Reshaping a minibinder for Meloidogyne TSR2

The target is the pre-rRNA-processing protein TSR2 homolog from Meloidogyne, possibly just one domain of it. Its binding site is mostly helical, with loops and the N-terminal tail at the edges.

Target sequence: MSVINLTNGTDLLDQYFSDKSLDGVKKIVRLILNSWPCYQFAIKNQLGGSQTAIKDNWFSDVLSEHIFKHSDLYTYELSEWIEEILYNEFDTISEDNTLDSTADLLIKMSNWLLGRGKTSVEEAKTKFRENVEKLLAMNSKKDVVKNVEPSDSSESEDSEDQED

Starting binder, 82 residues: SRSRGRSDDEDRYVRKQLNQLESMLDVLIDRARATSPESALEYVEAAIVLIAAFVFAETDEPEIIDLALEKLKEFQRVVDSR

Predicted structure:
């Protein structure tokens, strides 16, 4: 098992944001649903009844289709749409108040994929790489940081020691 | 951009972002802990993409970077224990 390598993050972003079709949206939606605590609680506890697994696949598909077809969704519109389905099909209310922020995340990431927002995937990749370099610089004070492969010669030269 | 003089509204926003990211990463860590070593890598990759999405939106918020480091170290321990 290899050590987790944050420098592969831009390759992973390319994997998630290269397919500008409905299938690309489905990948993003599945990522978010699989990490959404109240939704995963509903799936784990079979709150959709005996057909919960089928409903999970169905919901992933219809949510993806809805986002793909509607280029001008506001967060509150998507939140209301999701809320109806969670209540009616999964007997679930988002008690942790994460519905609006999850809808916002869905819209943000789908906009990156489909080129609908003001920010591009390339800007996201640049900012991610910069923050990974900061993270690695902070970590190197405690642990021996990996020797960056020759292809990653742009180590954080301006990564000074912060006064923590 | 690195100022600690955030307004109350900005602090509340950052706190919400931290809580959301932490709760989502904890779900992924729990799934990685409960599954096979081969499948655990899938959850690590998902976590990195999720972190990238949050970090991109808030590039100068050191709390988000600190949370990401903490959770990736936890992921590493889970992966290594497999």
């Amino acid at each position: 098992m290899s050590v987790i390598n944050l420098t592969n993050g831009t390759d992973l972003l390319d994997q998630y944001f290269s397919d500008k079709s409905l299938d690309g949206v489905k990948k993003i939606v599945r990522l978010i649903l699989n990490s959404w605590p109240c939704y995963q609680f509903a799936i784990k506890n079979q709150l959709g009844g005996s057909q919960t697994a089928i409903k999970d696949n169905w919901f992933s598909d219809v949510l993806s289709e809805h986002i793909f077809k509607h280029s001008d969704l506001y967060t509150y519109e998507l939140s209301e749409w999701i809320e109806e389905i969670l209540y009616n099909e999964f007997d679930t209310i988002s008690e942790d108040n994460t519905l609006d922020s999850t809808a916002d995340l869905l819209i943000k990431m789908s906009n990156w994929l489909l080129g609908r927002g003001k920010t591009s995937v390339e800007e996201a990749k640049t900012k991610f790489r910069e923050n990974v370099e900061k993270l690695l610089a902070m970590n190197s004070k405690k642990d021996v940081v990996k020797n960056v492969e020759p292809s990653d010669s742009s180590e954080s030269e301006d990564s000074e020691d912060q006064e923590d | 951009s690195r100022s600690r003089g955030r307004s109350d509204d900005e602090d509340r926003y950052v706190r919400k972002q931290l809580n959301q990211l932490e709760s989502m990463l904890d779900v992924l860590i729990d799934r990685a802990r409960a599954t096979s070593p081969e499948s655990a890598l899938e959850y690590v990759e998902a976590a990195i993409v999720l972190i990238a999405a949050f970090v991109f939106a808030e590039t100068d918020e050191p709390e988000i970077i600190d949370l990401a480091l903490e959770k990736l170290k936890e992921f590493q321990r889970v992966v290594d224990s497999r």

Every structure and binding outcome here is computed, not measured. Each candidate is compared with the baseline, the best design so far, and its replacements are kept only if it does better.

The binder has three helices. At the outset, helix 1 lies by target S35 and S101, helix 2 runs from target L12 to W112, and helix 3 reaches target I4 and L135.

Does making V27A in helix 1 and Q76R in helix 3 weaken binding?

Result: Yes, it is predicted to. Binder V27 touches target S35, P37 and Q40, while the smaller alanine reaches only S35. Binder Q76 rests against target V3 and I4 and hydrogen-bonds to the I4 backbone, whereas arginine only grazes I4. The binder also shifts, so blame is hard to assign.

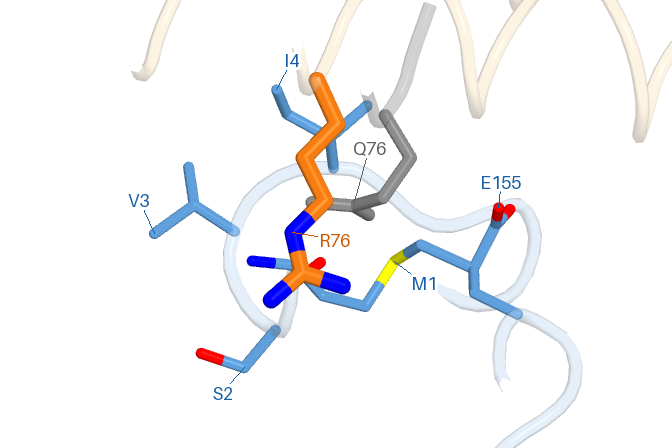
Q76R beside target S2, V3 and I4, with the old side chain gray, the new one orange and target residues blue. These views use one predicted model apiece and draw its polar contacts as dashes; a bond that most other predictions lack is treated as absent in the text.

Would S23Y in helix 1 and F56H in helix 2 hurt how this binder sticks to the target?

Result: Yes, they are predicted to hurt badly. Tyrosine turns the serine's glancing contact with target P37 into real packing. Histidine hydrogen-bonds to target W112 and keeps A124, but gives up the phenylalanine's contacts with T119, E123 and K127. Binder Q20 also trades a hydrogen bond to the target S101 backbone for one to T102. Either replacement could be responsible.

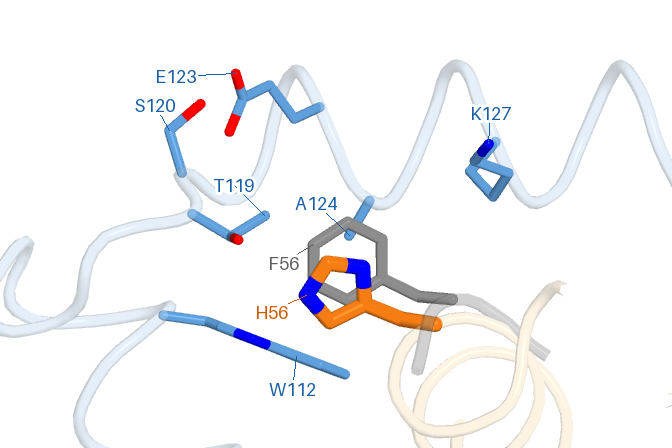
F56H among target W112, T119, E123, A124 and K127.

Can you tell whether Q20L in helix 1 and L69R in helix 3 affect binding?

Result: They seem to: predicted binding improves. Leucine gives up the glutamine's hydrogen bonds to target S101 and packs against T98 and S101. Arginine keeps the old contact with target L135, exchanges N139 for A137, and hydrogen-bonds to the K134 backbone. Its long stem and polar tip plausibly suit a patch offering both a nonpolar side chain and a backbone oxygen. Binder Y13 also gains a hydrogen bond to target K108. Both replacements enter the baseline, sharing the credit.

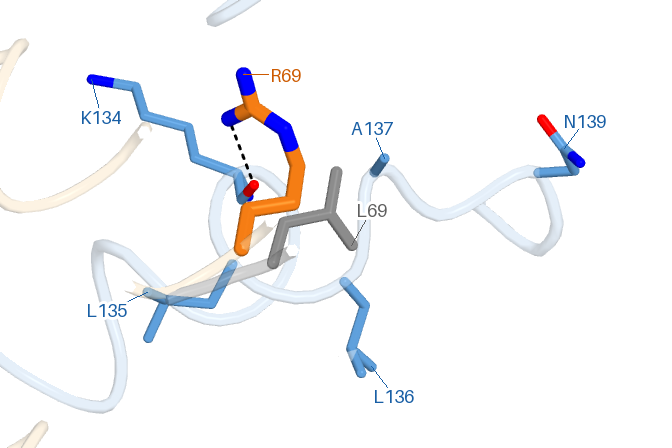
L69R near target K134, L135, A137 and N139.

Do Q17M in helix 1 and F56M in helix 2 weaken binding?

Result: No, predicted binding looks unaffected. Binder M17 leans on target S101, which glutamine only brushed. Binder M56 keeps target W112 and A124 and reaches F128, leaving T119, E123 and K127. A flexible nonpolar chain can apparently stand in for the ring.

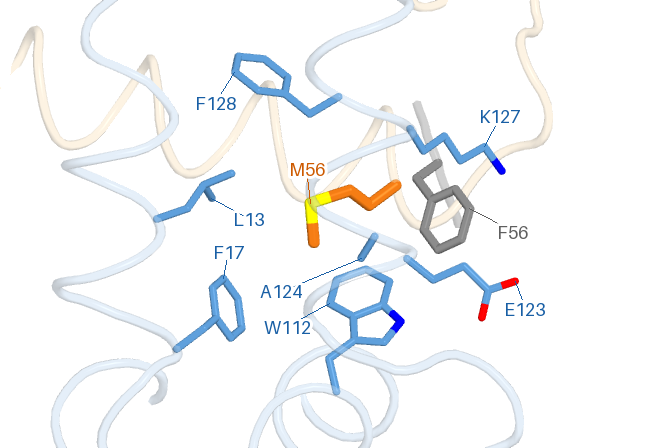
F56M with target W112, A124, K127 and F128.

Would V44Y and L50F, both in helix 2, hurt the binder's hold?

Result: Yes, the prediction is a weaker hold. Tyrosine touches target I4, as valine did. Phenylalanine extends the leucine's contact with target L31 to I32, S35 and L105, but binder L72 and F75 both lose target I4. The added bulk may disturb the fit nearby, so touching more residues need not help.

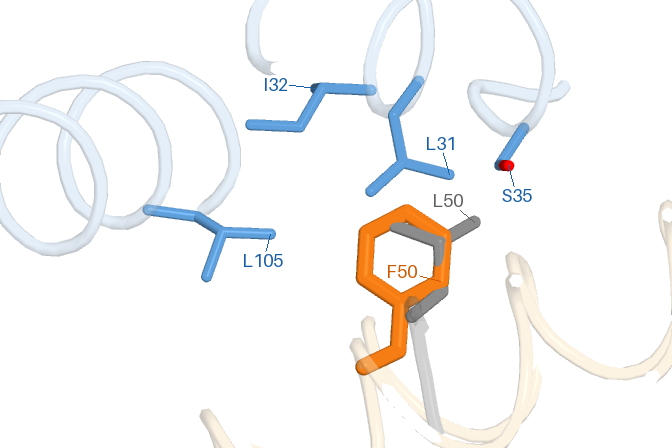
L50F beside target L31, I32, S35 and L105.

Is binding affected by I51F and A53I in helix 2, D60L in the following loop and L72G in helix 3?

Result: It seems so: predicted binding weakens sharply. Binder position 51 moves from target L135 to F128, and position 53 trades target W112 for F17 while keeping M109. Leucine cannot make binder D60's salt bridge to target K127. Glycine removes binder L72's packing on target I4 and L6 and may loosen the helix. The binder shifts, and its Q76 loses target I4 too.

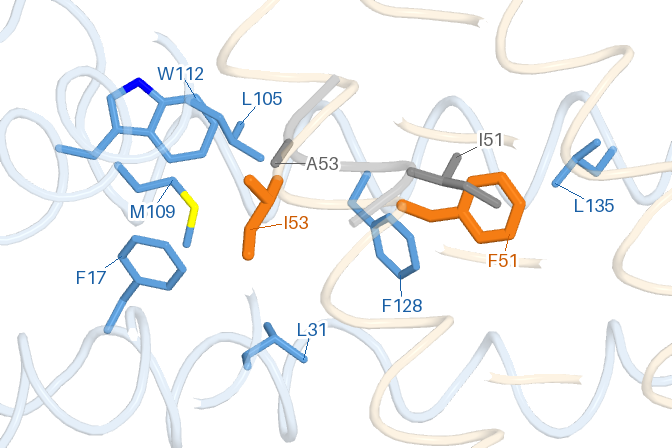
A53I and I51F with target F17, M109, W112, F128 and L135.

Does combining V27L in helix 1, I48L and L50I in helix 2, and D80A in helix 3 weaken binding?

Result: No, the prediction hardly moves. Binder L27 adds target Q40 to S35 and P37, while binder L48 keeps target L12 but drops L6 and F128. Binder I50 still meets target L31, and D80 had only a faint contact with the target's tail to lose. These are mostly swaps between similar side chains, and small gains and losses may cancel.

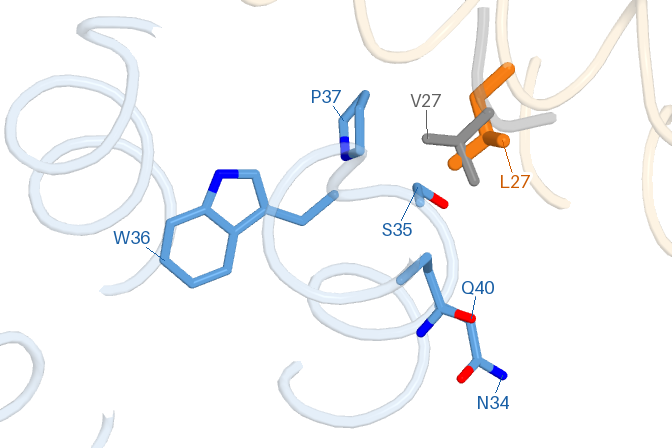
V27L against target S35, P37 and Q40.

Would L50F and F54L in helix 2, D60N in the loop and L72P in helix 3 hurt binding?

Result: Yes, a large loss is predicted. Binder F50 adds target M109 to L31, but shrinking position 54 nearly removes its contact with target L105. Uncharged asparagine loses the salt bridge to target K127. Proline keeps target I4, loses L6 and is likely to distort helix 3. The binder shifts, and any of these changes could contribute.

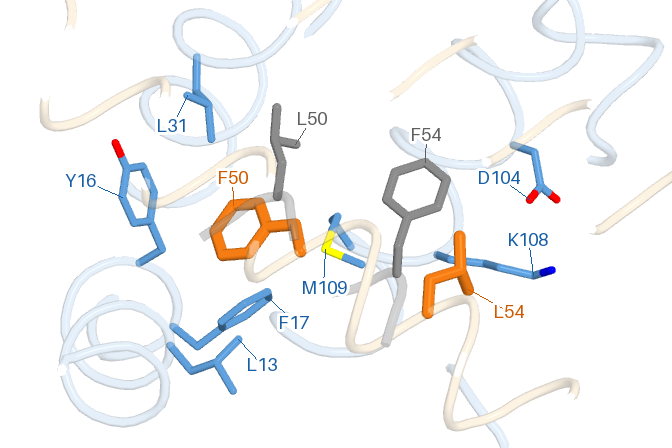
L50F and F54L near target L31 and M109, with the old binder laid onto the new pose.

Can you tell whether E45Y, I48V, A53E and V55I, all in helix 2, affect binding?

Result: They seem to: modelled binding is much weaker. Binder positions 45 and 55 keep their partners, target L12 and N131, while the shorter V48 loses target L6. Binder E53 puts a negative charge against target L105, M109 and W112. Stripping water from a carboxylate among nonpolar residues is costly, which makes A53E a likely but unproven cause.

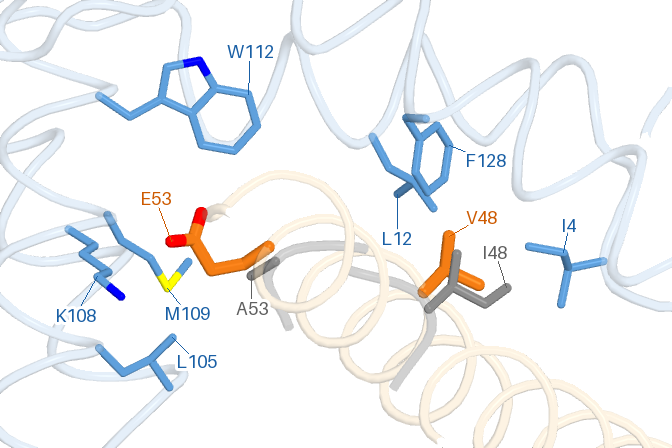
I48V and A53E with target L12, L105, M109, W112 and F128.

Do V55D in helix 2 and A68L, K73Q and F75M in helix 3 weaken binding?

Result: No, binding is predicted to stay about level, although the binder shifts. Binder position 55 moves from target N131 to K127, a reasonable neighbor for an acid. Positions 68 and 73 have little contact before or after. Methionine loses binder F75's contact with target I4, while binder A46 and V49 pick up target L31 and L13, perhaps compensating.

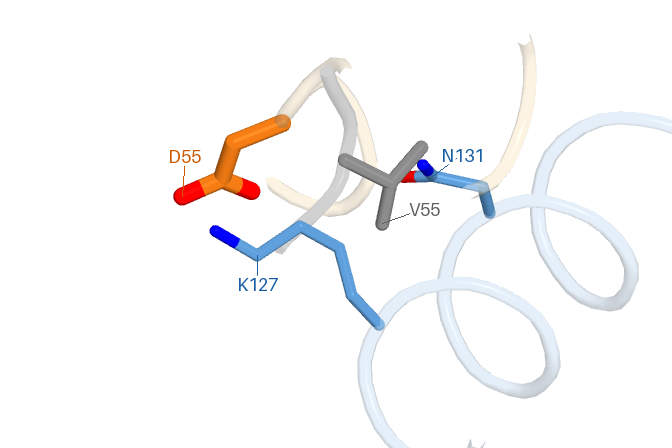
V55D near target K127 and N131.

Would E45D and A53M in helix 2, E58Y in the loop and Q76S in helix 3 hurt binding?

Result: No, the prediction shows no real effect. Binder D45 stays on target L12. Unlike alanine, methionine at 53 reaches target F17, I28, L31 and I32, keeping M109 but losing W112, so this nonpolar pocket apparently has room for a flexible chain. Tyrosine, where glutamate made little contact, packs on target K108 and hydrogen-bonds to D104. Serine loses binder Q76's hold on the target's tail, possibly offsetting those gains.

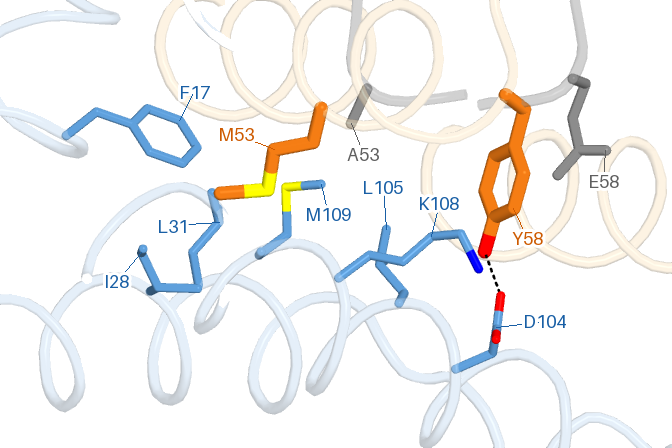
A53M and E58Y with target F17, I28, L31, D104, K108 and M109.

Is binding affected by D8P and V27Y in helix 1 with E45D and F56M in helix 2?

Result: It seems so: predicted binding improves. Binder position 8 makes no lasting contact either way, and D45 stays on target L12. The larger tyrosine adds target Q40 to S35 and P37. Binder M56 leaves target T119, E123 and K127 for the nonpolar L13, F17 and F128, keeping W112 and A124. Helix 1 gains polar links to target D96, D100 and D104, though binder R31 loses its hydrogen bond to target Q40.

All four replacements join the baseline. E45D and F56M each appeared earlier in candidates that changed little, so the gain may come from the other two or from the combination.

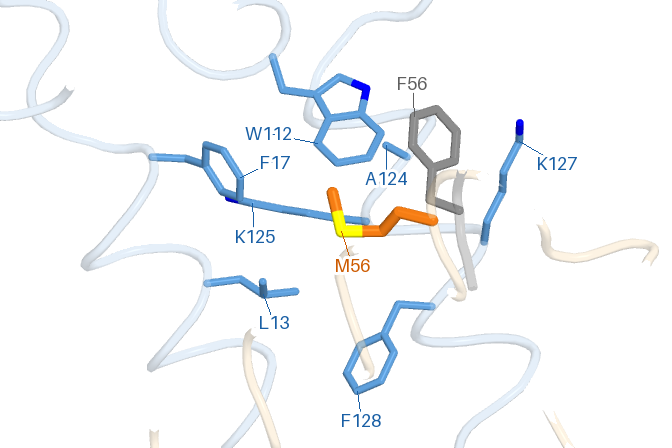
F56M among target L13, F17, W112, A124 and F128.

Do M24F in helix 1, A53D in helix 2, and F75L and V79M in helix 3 weaken binding?

Result: Yes, predicted binding falls steeply, and no reliable bound arrangement emerges. In the baseline, binder M24 fits against target S35, W36 and L105, A53 meets M109, F75 meets I4, and V79 has no regular partner. A rigid ring at 24 might crowd its site, and an acid at 53 would face nonpolar surface, but the new contacts are unknown.

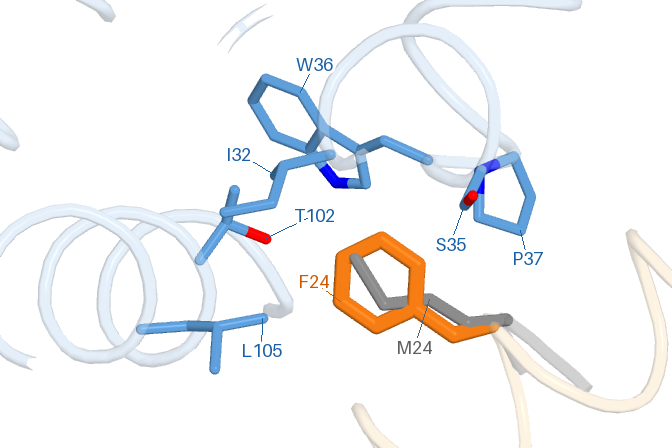
M24F near target S35, W36 and L105, with the variant laid onto the earlier design's pose.

Would V55D and M56D, at the end of helix 2, hurt how the binder sticks?

Result: No, little change is expected. Binder D55 loses the valine's packing on target F128 and N131 but hydrogen-bonds to N131. Binder D56 keeps only W112 of the methionine's target partners and forms a salt bridge with K108. Nearby polar partners may explain why acids are tolerated at this end of the helix.

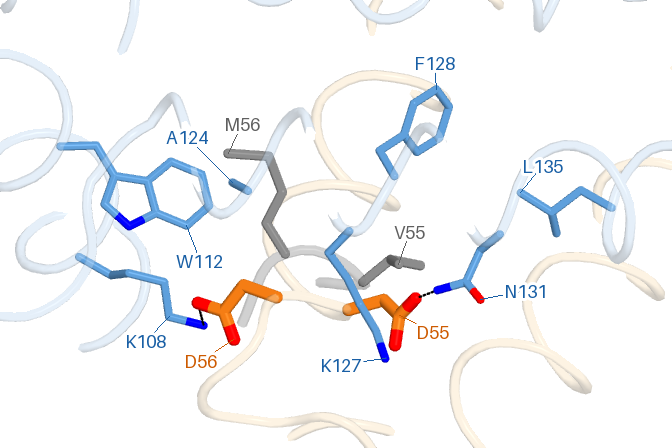
M56D and V55D with target K108, W112, F128 and N131.

Can you tell whether V55L in helix 2, E58L in the loop, and A68G and K73Q in helix 3 affect binding?

Result: They don't appear to in the prediction. Binder L55 keeps target N131 but loses F128, and positions 68 and 73 have almost no contact to give up. Leucine at 58 removes a salt bridge to target K108, while binder D60 gains one to target K134, which may make up for it.

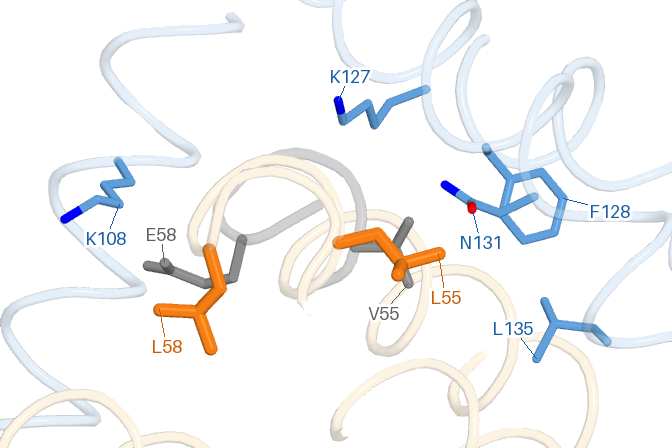
V55L and E58L near target K108, F128 and N131.

Does combining M24K and L28F in helix 1, I48L in helix 2 and F75Y in helix 3 weaken binding?

Result: Yes, it is predicted to weaken greatly, leaving no trustworthy placement for the binder. Lysine would bring a charge to where binder M24 meets target S35, W36 and L105, and phenylalanine would add bulk where binder L28 meets target S35. Binder I48 and F75 both normally touch target I4. Since I48L was tolerated earlier, suspicion leans toward the others.

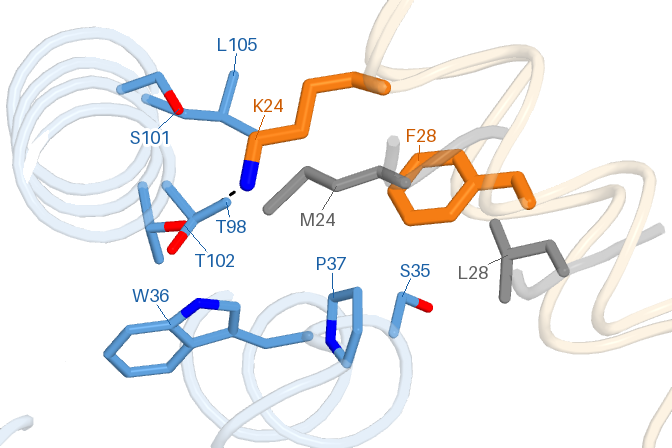
M24K and L28F near target S35, W36 and L105.

Would A52E and F54L in helix 2 with I65E and R69W in helix 3 hurt binding?

Result: Yes, they are predicted to hurt. Binder E52 places a charge against the alanine's nonpolar partners, target L13 and F128, and also touches G9. Binder L54 still reaches target L105. Glutamate at 65 exchanges packing on target N131, K134 and L135 for a salt bridge to K134. Tryptophan keeps target L135 and adds N139, but loses the arginine's hydrogen bond to the K134 backbone. The salt bridge apparently cannot repay the combined cost.

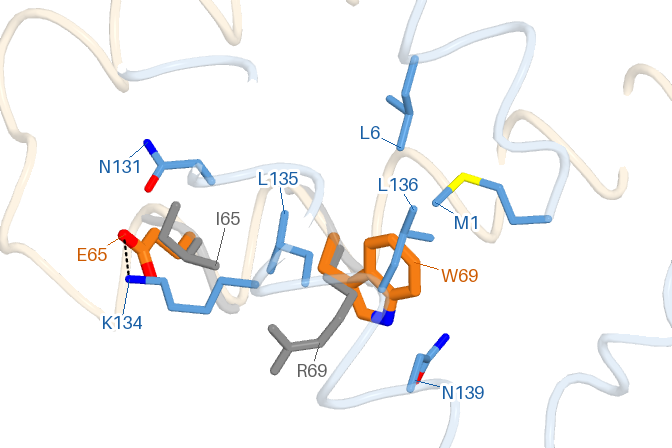
R69W and I65E beside target N131, K134, L135 and N139.

Is binding affected by E58M in the loop and R69K in helix 3?

Result: It doesn't appear to be, as modelled. Methionine loses binder E58's salt bridge to target K108. Lysine rests on target M138, giving up the arginine's contacts with L135 and the K134 backbone. Neither polar link therefore looks essential.

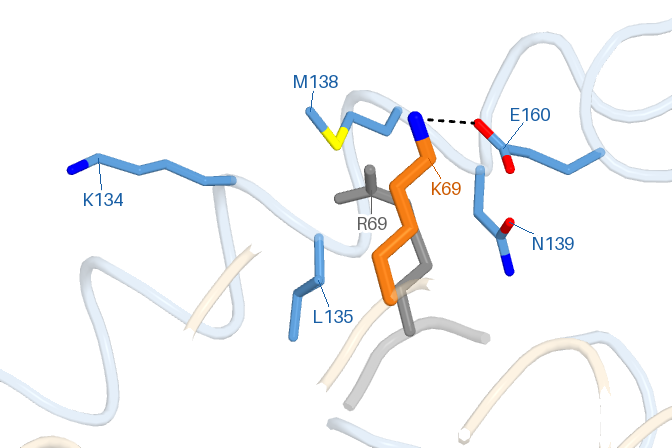
R69K near target K134, L135 and M138.

The best design overall carries Q20L and L69R together with D8P, V27Y, E45D and F56M. It is predicted to bind far better than the starting design, with a confidently modelled interface.

Final sequence: SRSRGRSPDEDRYVRKQLNLLESMLDYLIDRARATSPESALEYVDAAIVLIAAFVMAETDEPEIIDLAREKLKEFQRVVDSR

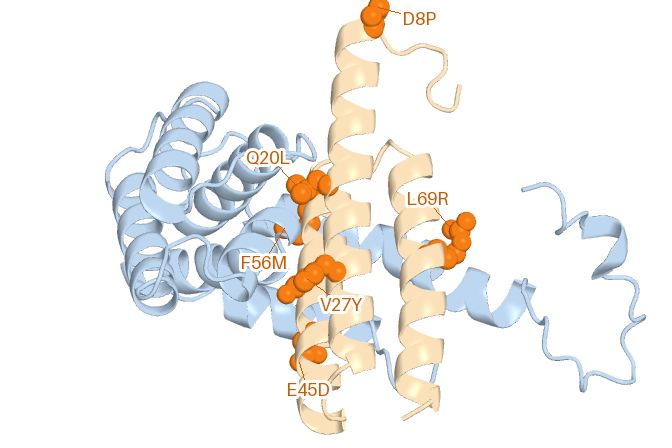
The whole final complex, with the target pale blue, the binder pale orange and side chains that differ from the start as orange spheres.

What does this target want from a binder? The predictions favor a largely nonpolar helix 2, with binder I48, V49, L50, A52, A53 and F54 covering target L6, L12, L13, L31, L105, M109 and F128. Keep position 52 small, position 53 alanine or methionine, position 50 leucine or isoleucine, and position 54 phenylalanine. Methionine at 56 fits by target W112, though acids at 55 and 56 are tolerated, and position 58 is permissive.

On helix 1, the favored design has L20 against target T98 and S101, M24 against W36 and L105, and a large side chain at 27 over P37 and Q40, with binder Y13, K16 and N19 supplying polar links. On helix 3, it has I65 and R69 by target L135, L72 on L6, and Q76 along the tail, although lysine at 69 and serine at 76 are tolerated.

The predictions argue against acids at binder positions 52 and 53, phenylalanine at 50, phenylalanine or lysine at 24, and glycine or proline at 72. Each came with other replacements, so these cautions are inferences from the company they keep and from their chemistry.